# Designing a minibinder for small ubiquitin-related modifier

The target is small ubiquitin-related modifier (SUMO), from Boreoeutheria.

Target sequence: MSDREVKPSTEDLGDKIKNEDIKLKVIGQDSSEIYFKVKMTTPLEKLKESYCERQGVPVNSLRFLFEGQRIADNHTPKELGMEEDDVIEVYWEQMGGHSAV

Starting binder: SMRIRLYGDDIRYIRLEVKDRNEEGRPSGRLVIAMKDGRRFYFRIRSEIRAYRAINFARRMARESRSPRDRRVLRRVIRILERLLRRIRAAQ

The predicted pose of the binder on its target:
Amino acid sequence: MSDREVKPSTEDLGDKIKNEDIKLKVIGQDSSEIYFKVKMTTPLEKLKESYCERQGVPVNSLRFLFEGQRIADNHTPKELGMEEDDVIEVYWEQMGGHSAV
Amino acid sequence: SMRIRLYGDDIRYIRLEVKDRNEEGRPSGRLVIAMKDGRRFYFRIRSEIRAYRAINFARRMARESRSPRDRRVLRRVIRILERLLRRIRAAQ
């Protein structure tokens, strides 16, 4: 009873946006696969940082692509239209790659 | 359901699978373009937006290619994807 008076216009603290985790597959050039669970509305910067940390390389040494599009730090899975089990491709950033995606 | 494998000059292989009905009863596709330089591009196509991405990517690759053979295989992929796009639209 008294809990209702605390936040009358708030549905209760259980009114949260269900932002489900999706599982994304990150594939390296050596065909290695690592899976990450990310929230649909969370920027992919953390995924990129975690992958680089696992590989023992500097954060900006790799570029990440989704369906040929470069993933910026502030992109979210929702903005990119990602779904469960979608694939992120990883490449070295250095000029040896020669590519603009 | 249709599965196709194509080979090219700078393209190592293209694999394209098109289903009339997936587990959700809708048209869908999967496309993999593997380049001889080690790049791989994956497309899962279950919506108009995803189909447009795949089509536009293949069109760009064809425009930038110096290989007549690679351009021919990419044009064939594009035609199949355009048919899939029409079927996705019709099923909505």
């Amino acid at each position: 009873m008294s809990d209702r008076e605390v936040k009358p216009s708030t549905e209760d603290l259980g009114d949260k946006i269900k932002n489900e985790d999706i599982k994304l597959k990150v594939i390296g050039q050596d065909s290695s696969e690592i899976y990450f669970k990310v929230k649909m509305t969370t920027p992919l910067e953390k995924l990129k940082e975690s992958y680089c940390e696992r590989q023992g390389v500097p954060v900006n040494s790799l570029r990440f692509l989704f369906e040929g599009q470069r993933i910026a730090d502030n992109h979210t899975p929702k903005e990119l239209g990602m779904e469960e089990d979608d694939v992120i491709e990883v490449y070295w950033e250095q000029m040896g790659g020669h590519s603009a995606v | 359901s249709m599965r196709i494998r194509l080979y090219g000059d700078d393209i190592r292989y293209i694999r394209l699978e098109v289903k009339d009905r997936n587990e959700e009863g809708r048209p869908s596709g999967r496309l993999v373009i593997a380049m001889k330089d080690g790049r791989r591009f994956y497309f899962r196509i279950r919506s108009e937006i995803r189909a447009y991405r795949a089509i536009n990517f293949a069109r760009r690759m064809a425009r930038e290619s110096r290989s007549p053979r690679d351009r021919r295989v990419l044009r064939r992929v594009i035609r199949i994807l355009e048919r899939l796009l029409r079927r996705i639209r019709a099923a909505q």

All structures and effects on binding described here are computed by a model, not measured.

## The binder's strands and the target's Glu67 loop

What does R12K do, given that Arg12, on the binder's second strand, has no lasting contact with the target? Predicted affinity is essentially unchanged, and the starting design remains the reference, the best design so far. Lys12 makes no steady contact either, so keeping a positive charge here probably disturbs little, although binder Arg44 loses its hydrogen bond to the backbone of target Asp85.

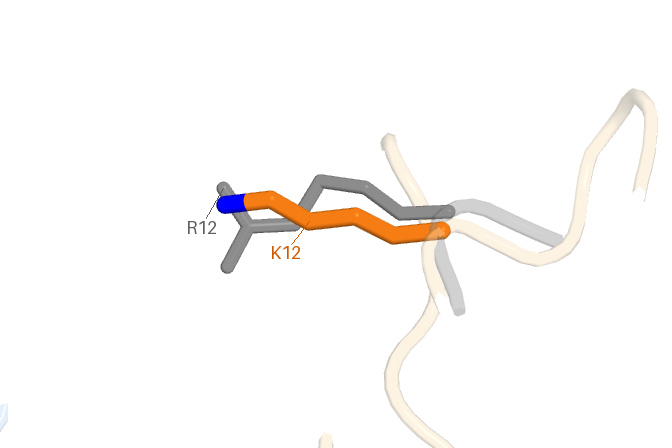
R12K, with the old side chain in gray and the new one in orange; target residues, blue in close-ups, are too distant to appear here. Each close-up shows one of several predicted models, with close polar atoms joined by dashes; some don't hold up in repeat predictions, and the text doesn't count them.

Phe41, on the binder's fourth strand, rests against target Gly68. What happens when F41V replaces its ring with a short, branched side chain? The modelled interaction gets much stronger, and this candidate becomes the reference. Val41 touches both Glu67 and Gly68 of the target. Binder Arg46 gains a hydrogen bond to the backbone of target Glu84, Arg44 trades its bond to target Asp85 for packing, and binder Phe57 leaves Gly68. Valine suits strands, and its small size may let the target loop settle closer.

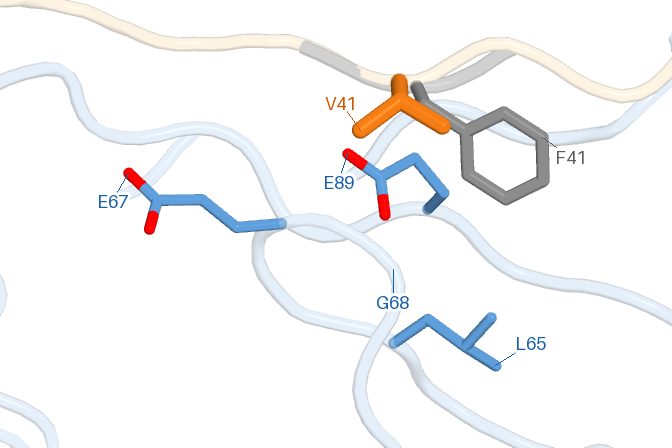
F41V beside target Leu65, Glu67, Gly68 and Glu89.

Binder Phe43 lies against target Glu67. How does a polar amide fare there, in F43Q? Predicted affinity falls sharply, and the reference stands. The binder can no longer be placed reliably on the target, so the new contacts are unknown. The ring may give Glu67 a broad surface that flexible, neutral glutamine cannot supply.

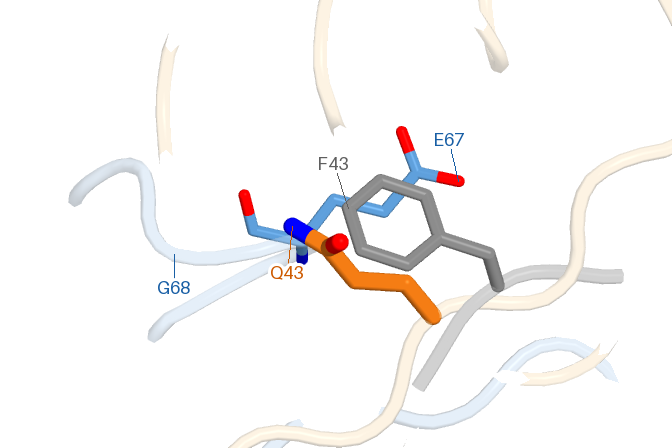
F43Q with target Glu67 and Gly68.

## The fourth strand, the helices and their surroundings

Binder Arg39 grazes target Tyr91, and binder Tyr42 sits on target Ile27, Val87 and Glu89. Arg50, on the binder's first helix, forms salt bridges with target Glu67, Glu83 and Asp86 and a hydrogen bond to the Gly81 backbone. What follows from combining R39F, Y42V and R50E?

The set is predicted to impair binding severely and is dropped. No dependable bound arrangement emerges. Glutamate probably repels the target's acidic patch, and valine covers less surface than tyrosine, but this candidate cannot separate the effects.

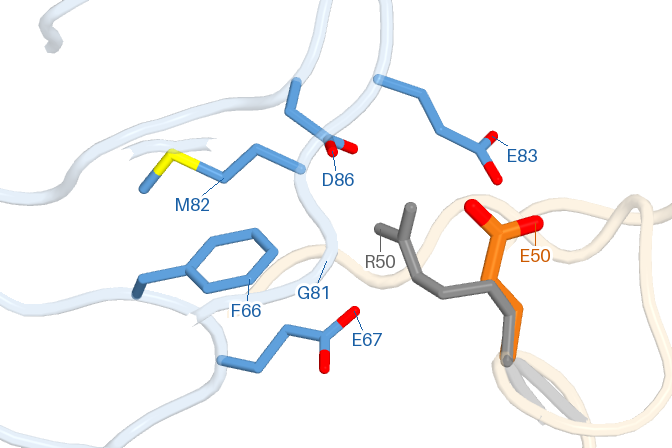
R50E laid onto the earlier design's pose, near target Glu67, Gly81, Glu83 and Asp86.

What about R30F on the binder's third strand, N56D on its first helix and V73I on its second, where none of the old residues steadily touches the target? Predicted affinity rises, and all three mutations pass into the new reference. The replacements make no steady target contacts either, though binder Arg44 regains its hydrogen bond to the backbone of target Asp85. An indirect effect through the binder's fold is possible, but the contacts do not establish a cause or single out a mutation.

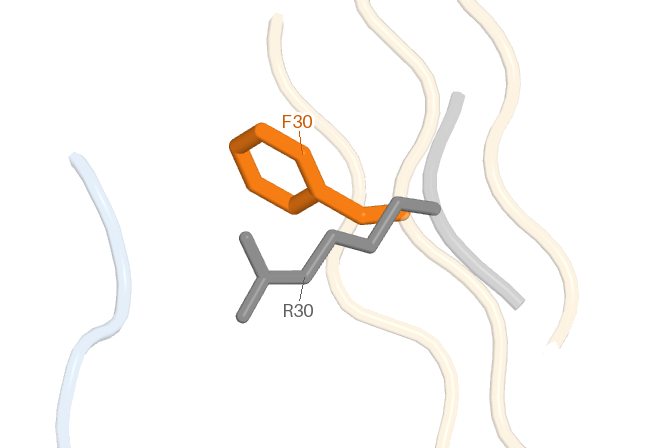
R30F, with no target residue near enough to draw.

Binder Val41 now touches target Glu67 and Val101, the binder's loop residue Arg46 bonds to the backbone of target Glu84, and Ile33, on the third strand, has no regular target partner. How do I33M, V41I and R46Y fare together?

The modelled interaction gets much weaker, so none is kept. The binder shifts: Ile41 meets target Glu67 and Gly68, Tyr46 packs against and hydrogen-bonds to target Glu83, and Met33 stays out of contact. Binder Arg44 gains links to target Glu84 and Asp86, while binder Arg53 loses its bond to the backbone of target Leu80. Extra bulk at 41 or lost charge at 46 could contribute. New contacts alone evidently do not guarantee a better prediction.

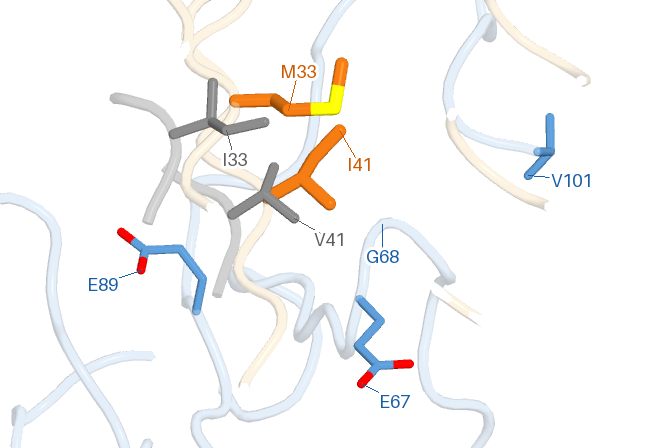
V41I and I33M with target Glu67, Gly68, Glu89 and Val101.

Binder Arg44 lies against target Asp85 and hydrogen-bonds to its backbone. What comes of R44K, which keeps the charge? Predicted affinity falls, and arginine stays. Lys44 retains the packing but not the hydrogen bond, and binder Arg40 loses its bond to the backbone of target Gly28. Arginine's longer reach and broader hydrogen-bonding group seem to matter beyond charge.

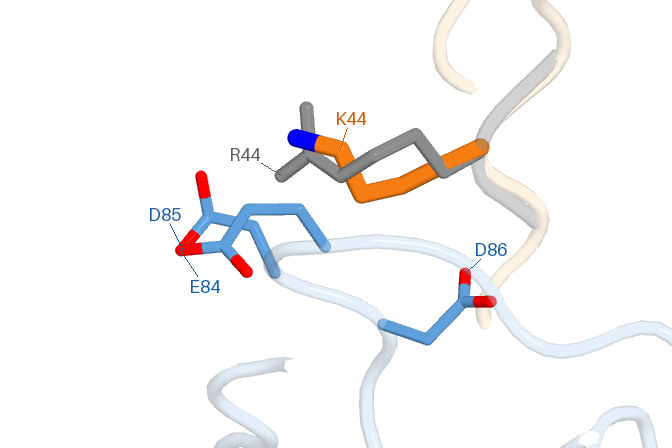
R44K alongside target Glu84, Asp85 and Asp86.

Binder Val41 and Phe57 both touch target Val101, with Val41 also meeting Glu67, while binder Tyr42 covers target Ile27, Val87 and Glu89. Where do V41E, Y42W and F57A lead? Together they are predicted to impair binding greatly and are discarded. The binder's placement becomes uncertain. An acid beside Glu67, a larger ring at 42 and lost packing at 57 are all plausible causes.

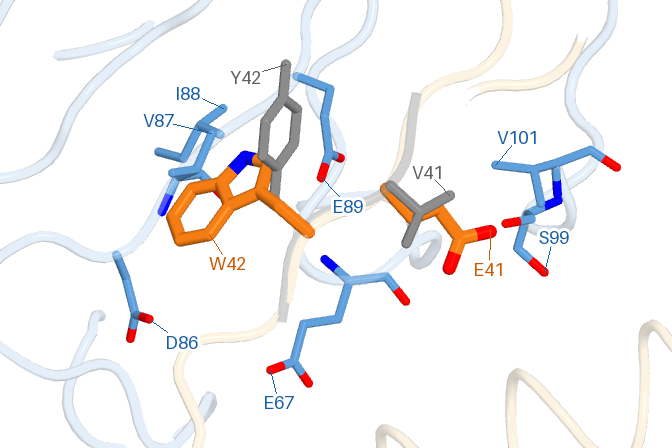
Y42W and V41E laid onto the earlier design's pose, with target residues including Glu67, Val87, Glu89 and Val101.

What if V41W alone puts tryptophan where valine meets target Glu67 and Val101? The modelled interaction becomes far weaker, and valine is retained. Trp41 only brushes target Glu67, Gly68 and Glu89. Taken with the earlier phenylalanine, this suggests that large rings fit the site poorly.

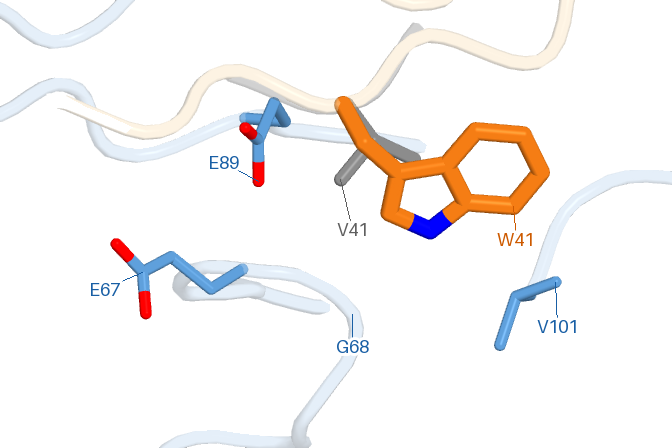
V41W among target Glu67, Gly68, Glu89 and Val101.

## The acidic patch

Binder Val41 and Phe43 both contact target Glu67, and binder Arg44 holds target Asp85. What is the effect of V41H, F43R and R44N? Predicted affinity falls, leaving the reference in place.

His41 just reaches target Glu89, Arg43 keeps the packing on Glu67 and adds a salt bridge, and Asn44 hydrogen-bonds to target Asp86 and the Glu84 backbone. Binder Phe30 and Arg50 pick up packing on target Val87 and Glu83, respectively, but binder Arg46 and Arg53 lose their bonds to the target backbone. The gains apparently fail to offset the losses, though no mutation can be judged separately.

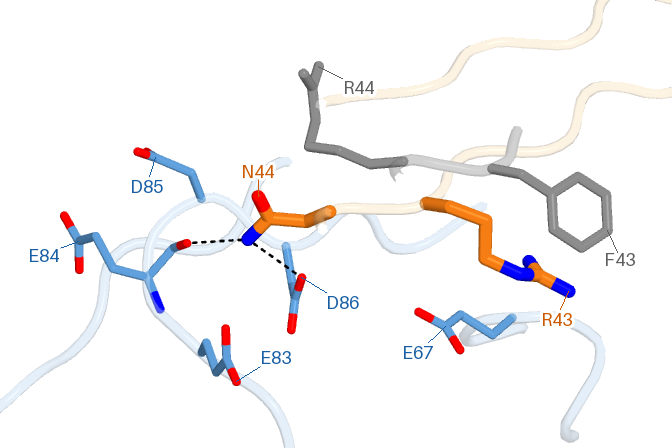
R44N and F43R with target Glu67 and the stretch from Glu83 to Asp86.

Binder Arg50 bridges target Glu67 and Asp86 and bonds to the Gly81 backbone. How does the design respond to R50F? The modelled interaction weakens greatly, and the mutation is set aside. There is no trustworthy bound structure to inspect, but phenylalanine can form neither salt bridges nor that hydrogen bond, which likely explains the loss.

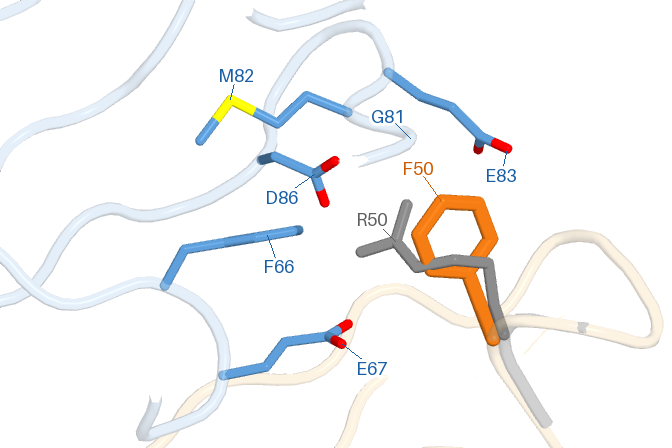
R50F laid onto the earlier design's pose, near target Phe66, Glu67, Gly81 and Asp86.

## The binder's periphery and the target's strands

Arg86, on the binder's second helix, has no stable target partner. Does reversing its charge with R86E matter? Predicted affinity stays about level, and the reference is kept. Glu86 likewise makes no steady contact, so it probably lies outside the interface. Binder Arg40 loses its bond to target Gly28 at no evident cost.

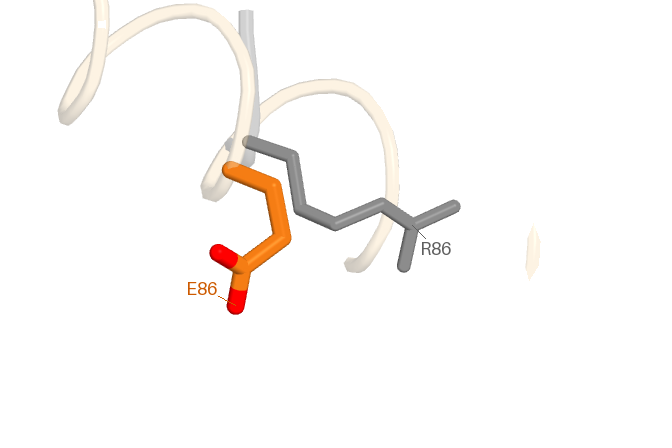
R86E, with no target residue within drawing distance.

Binder Tyr42 packs against target Ile27, Val87 and Glu89, and its backbone hydrogen-bonds to Glu89. What does Y42K bring? It is predicted to impair binding severely and is not adopted. The model finds no convincing placement for the binder. Lysine could in principle pair with Glu89, but it probably cannot replace a flat ring over the hydrophobic Ile27 and Val87.

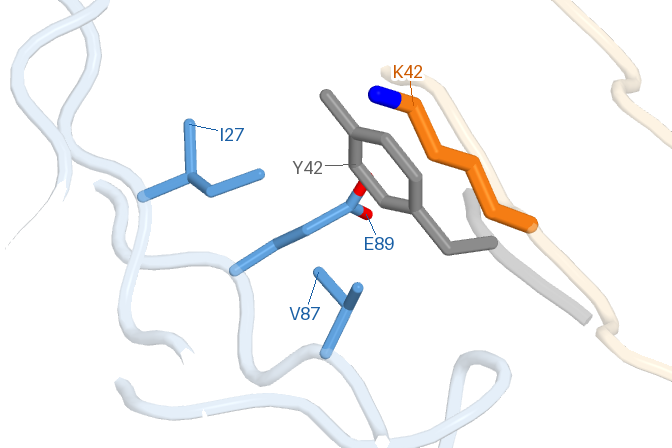
Y42K with target Ile27, Val87 and Glu89.

And R66K, at a binder loop arginine with no persistent target contact? The modelled interaction is much the same, so the reference holds. Lys66 keeps the charge and also stays clear of the target, which likely explains the tolerance. The bond from binder Arg40 to target Gly28 again disappears.

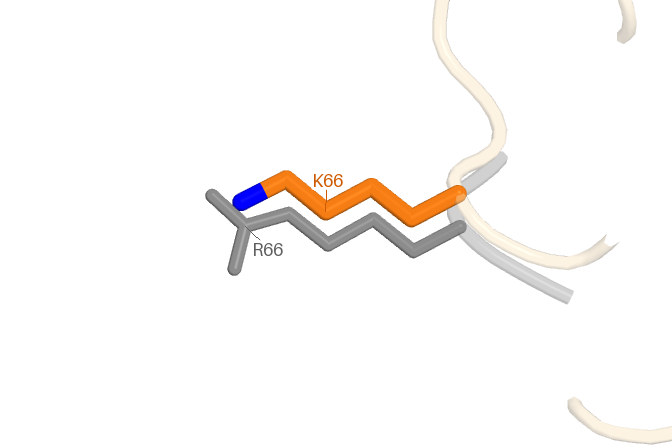
R66K, with no target residue close enough to show.

How does Y42W fare by itself, enlarging the ring that lies on target Ile27, Val87 and Glu89? Predicted affinity falls steeply, and tyrosine stays. Trp42 keeps the same partners and the backbone hydrogen bond to Glu89, so the contacts do not explain the result. The site may be sensitive to the ring's exact size or shape.

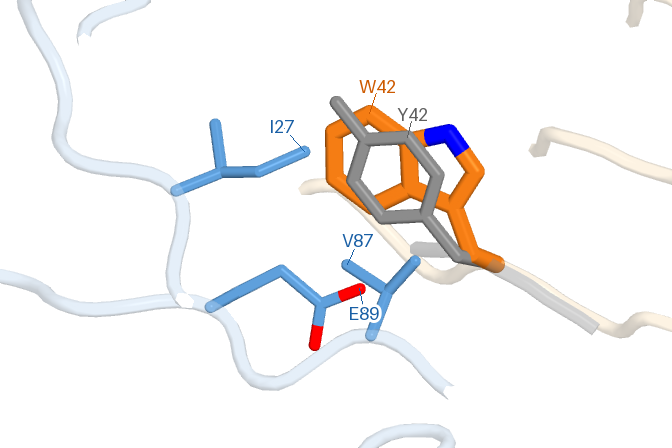
Y42W beside target Ile27, Val87 and Glu89.

## The first helix and the target's tail

Binder Arg39 rests on target Tyr91 and Val101, binder Phe57 also touches Val101, and binder Arg50 engages target Glu67, Gly81 and Asp86. What results from R39K, R50V and F57Y? The modelled interaction gets far weaker, and the candidate is rejected. No reliable complex is predicted. Losing Arg50 is the likeliest cause, given the result of R50F alone, although the two milder substitutions may contribute.

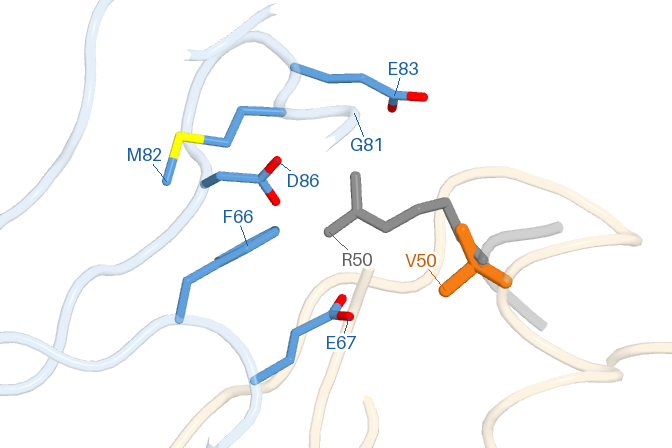
R50V laid onto the earlier design's pose, near target Glu67, Gly81, Glu83 and Asp86.

## The whole interface

The best design overall carries R30F, F41V, N56D and V73I, and its predicted affinity is far above that of the start.

Final binder: SMRIRLYGDDIRYIRLEVKDRNEEGRPSGFLVIAMKDGRRVYFRIRSEIRAYRAIDFARRMARESRSPRDRRILRRVIRILERLLRRIRAAQ

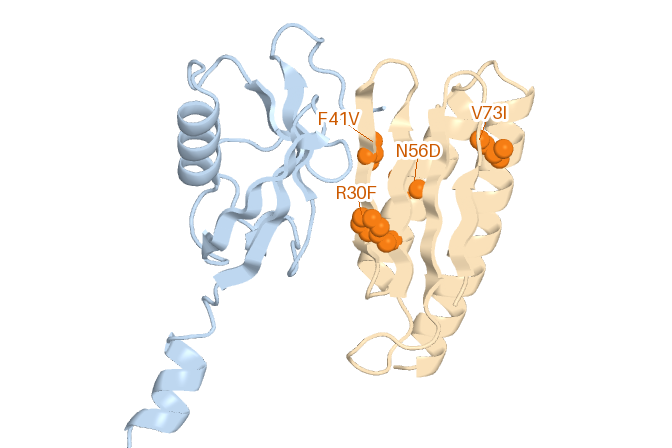
The final complex, with the target in pale blue, the binder in pale orange and side chains that differ from the start as orange spheres.

The predictions favor a binder whose fourth strand makes backbone hydrogen bonds from positions 40 and 42 to target Tyr91 and Glu89. Along that strand they prefer compact valine at 41, tyrosine at 42 over target Ile27 and Val87, and phenylalanine at 43 against target Glu67. Binder Met35, Arg39, Val41, Phe57 and Met61 gather around target Val101.

For the target's acidic loops, the predictions favor arginines that can also reach the backbone. The evidence is clearest for binder Arg50 and Arg44; Arg46 and Arg53 make similar backbone bonds but are never changed alone. Single mutations away from the interface change little, while R30F, N56D and V73I are supported only as a group. The changes to avoid, by these predictions, are large rings at 41, lysine or tryptophan at 42, glutamine at 43, lysine at 44 and loss of the positive charge at 50.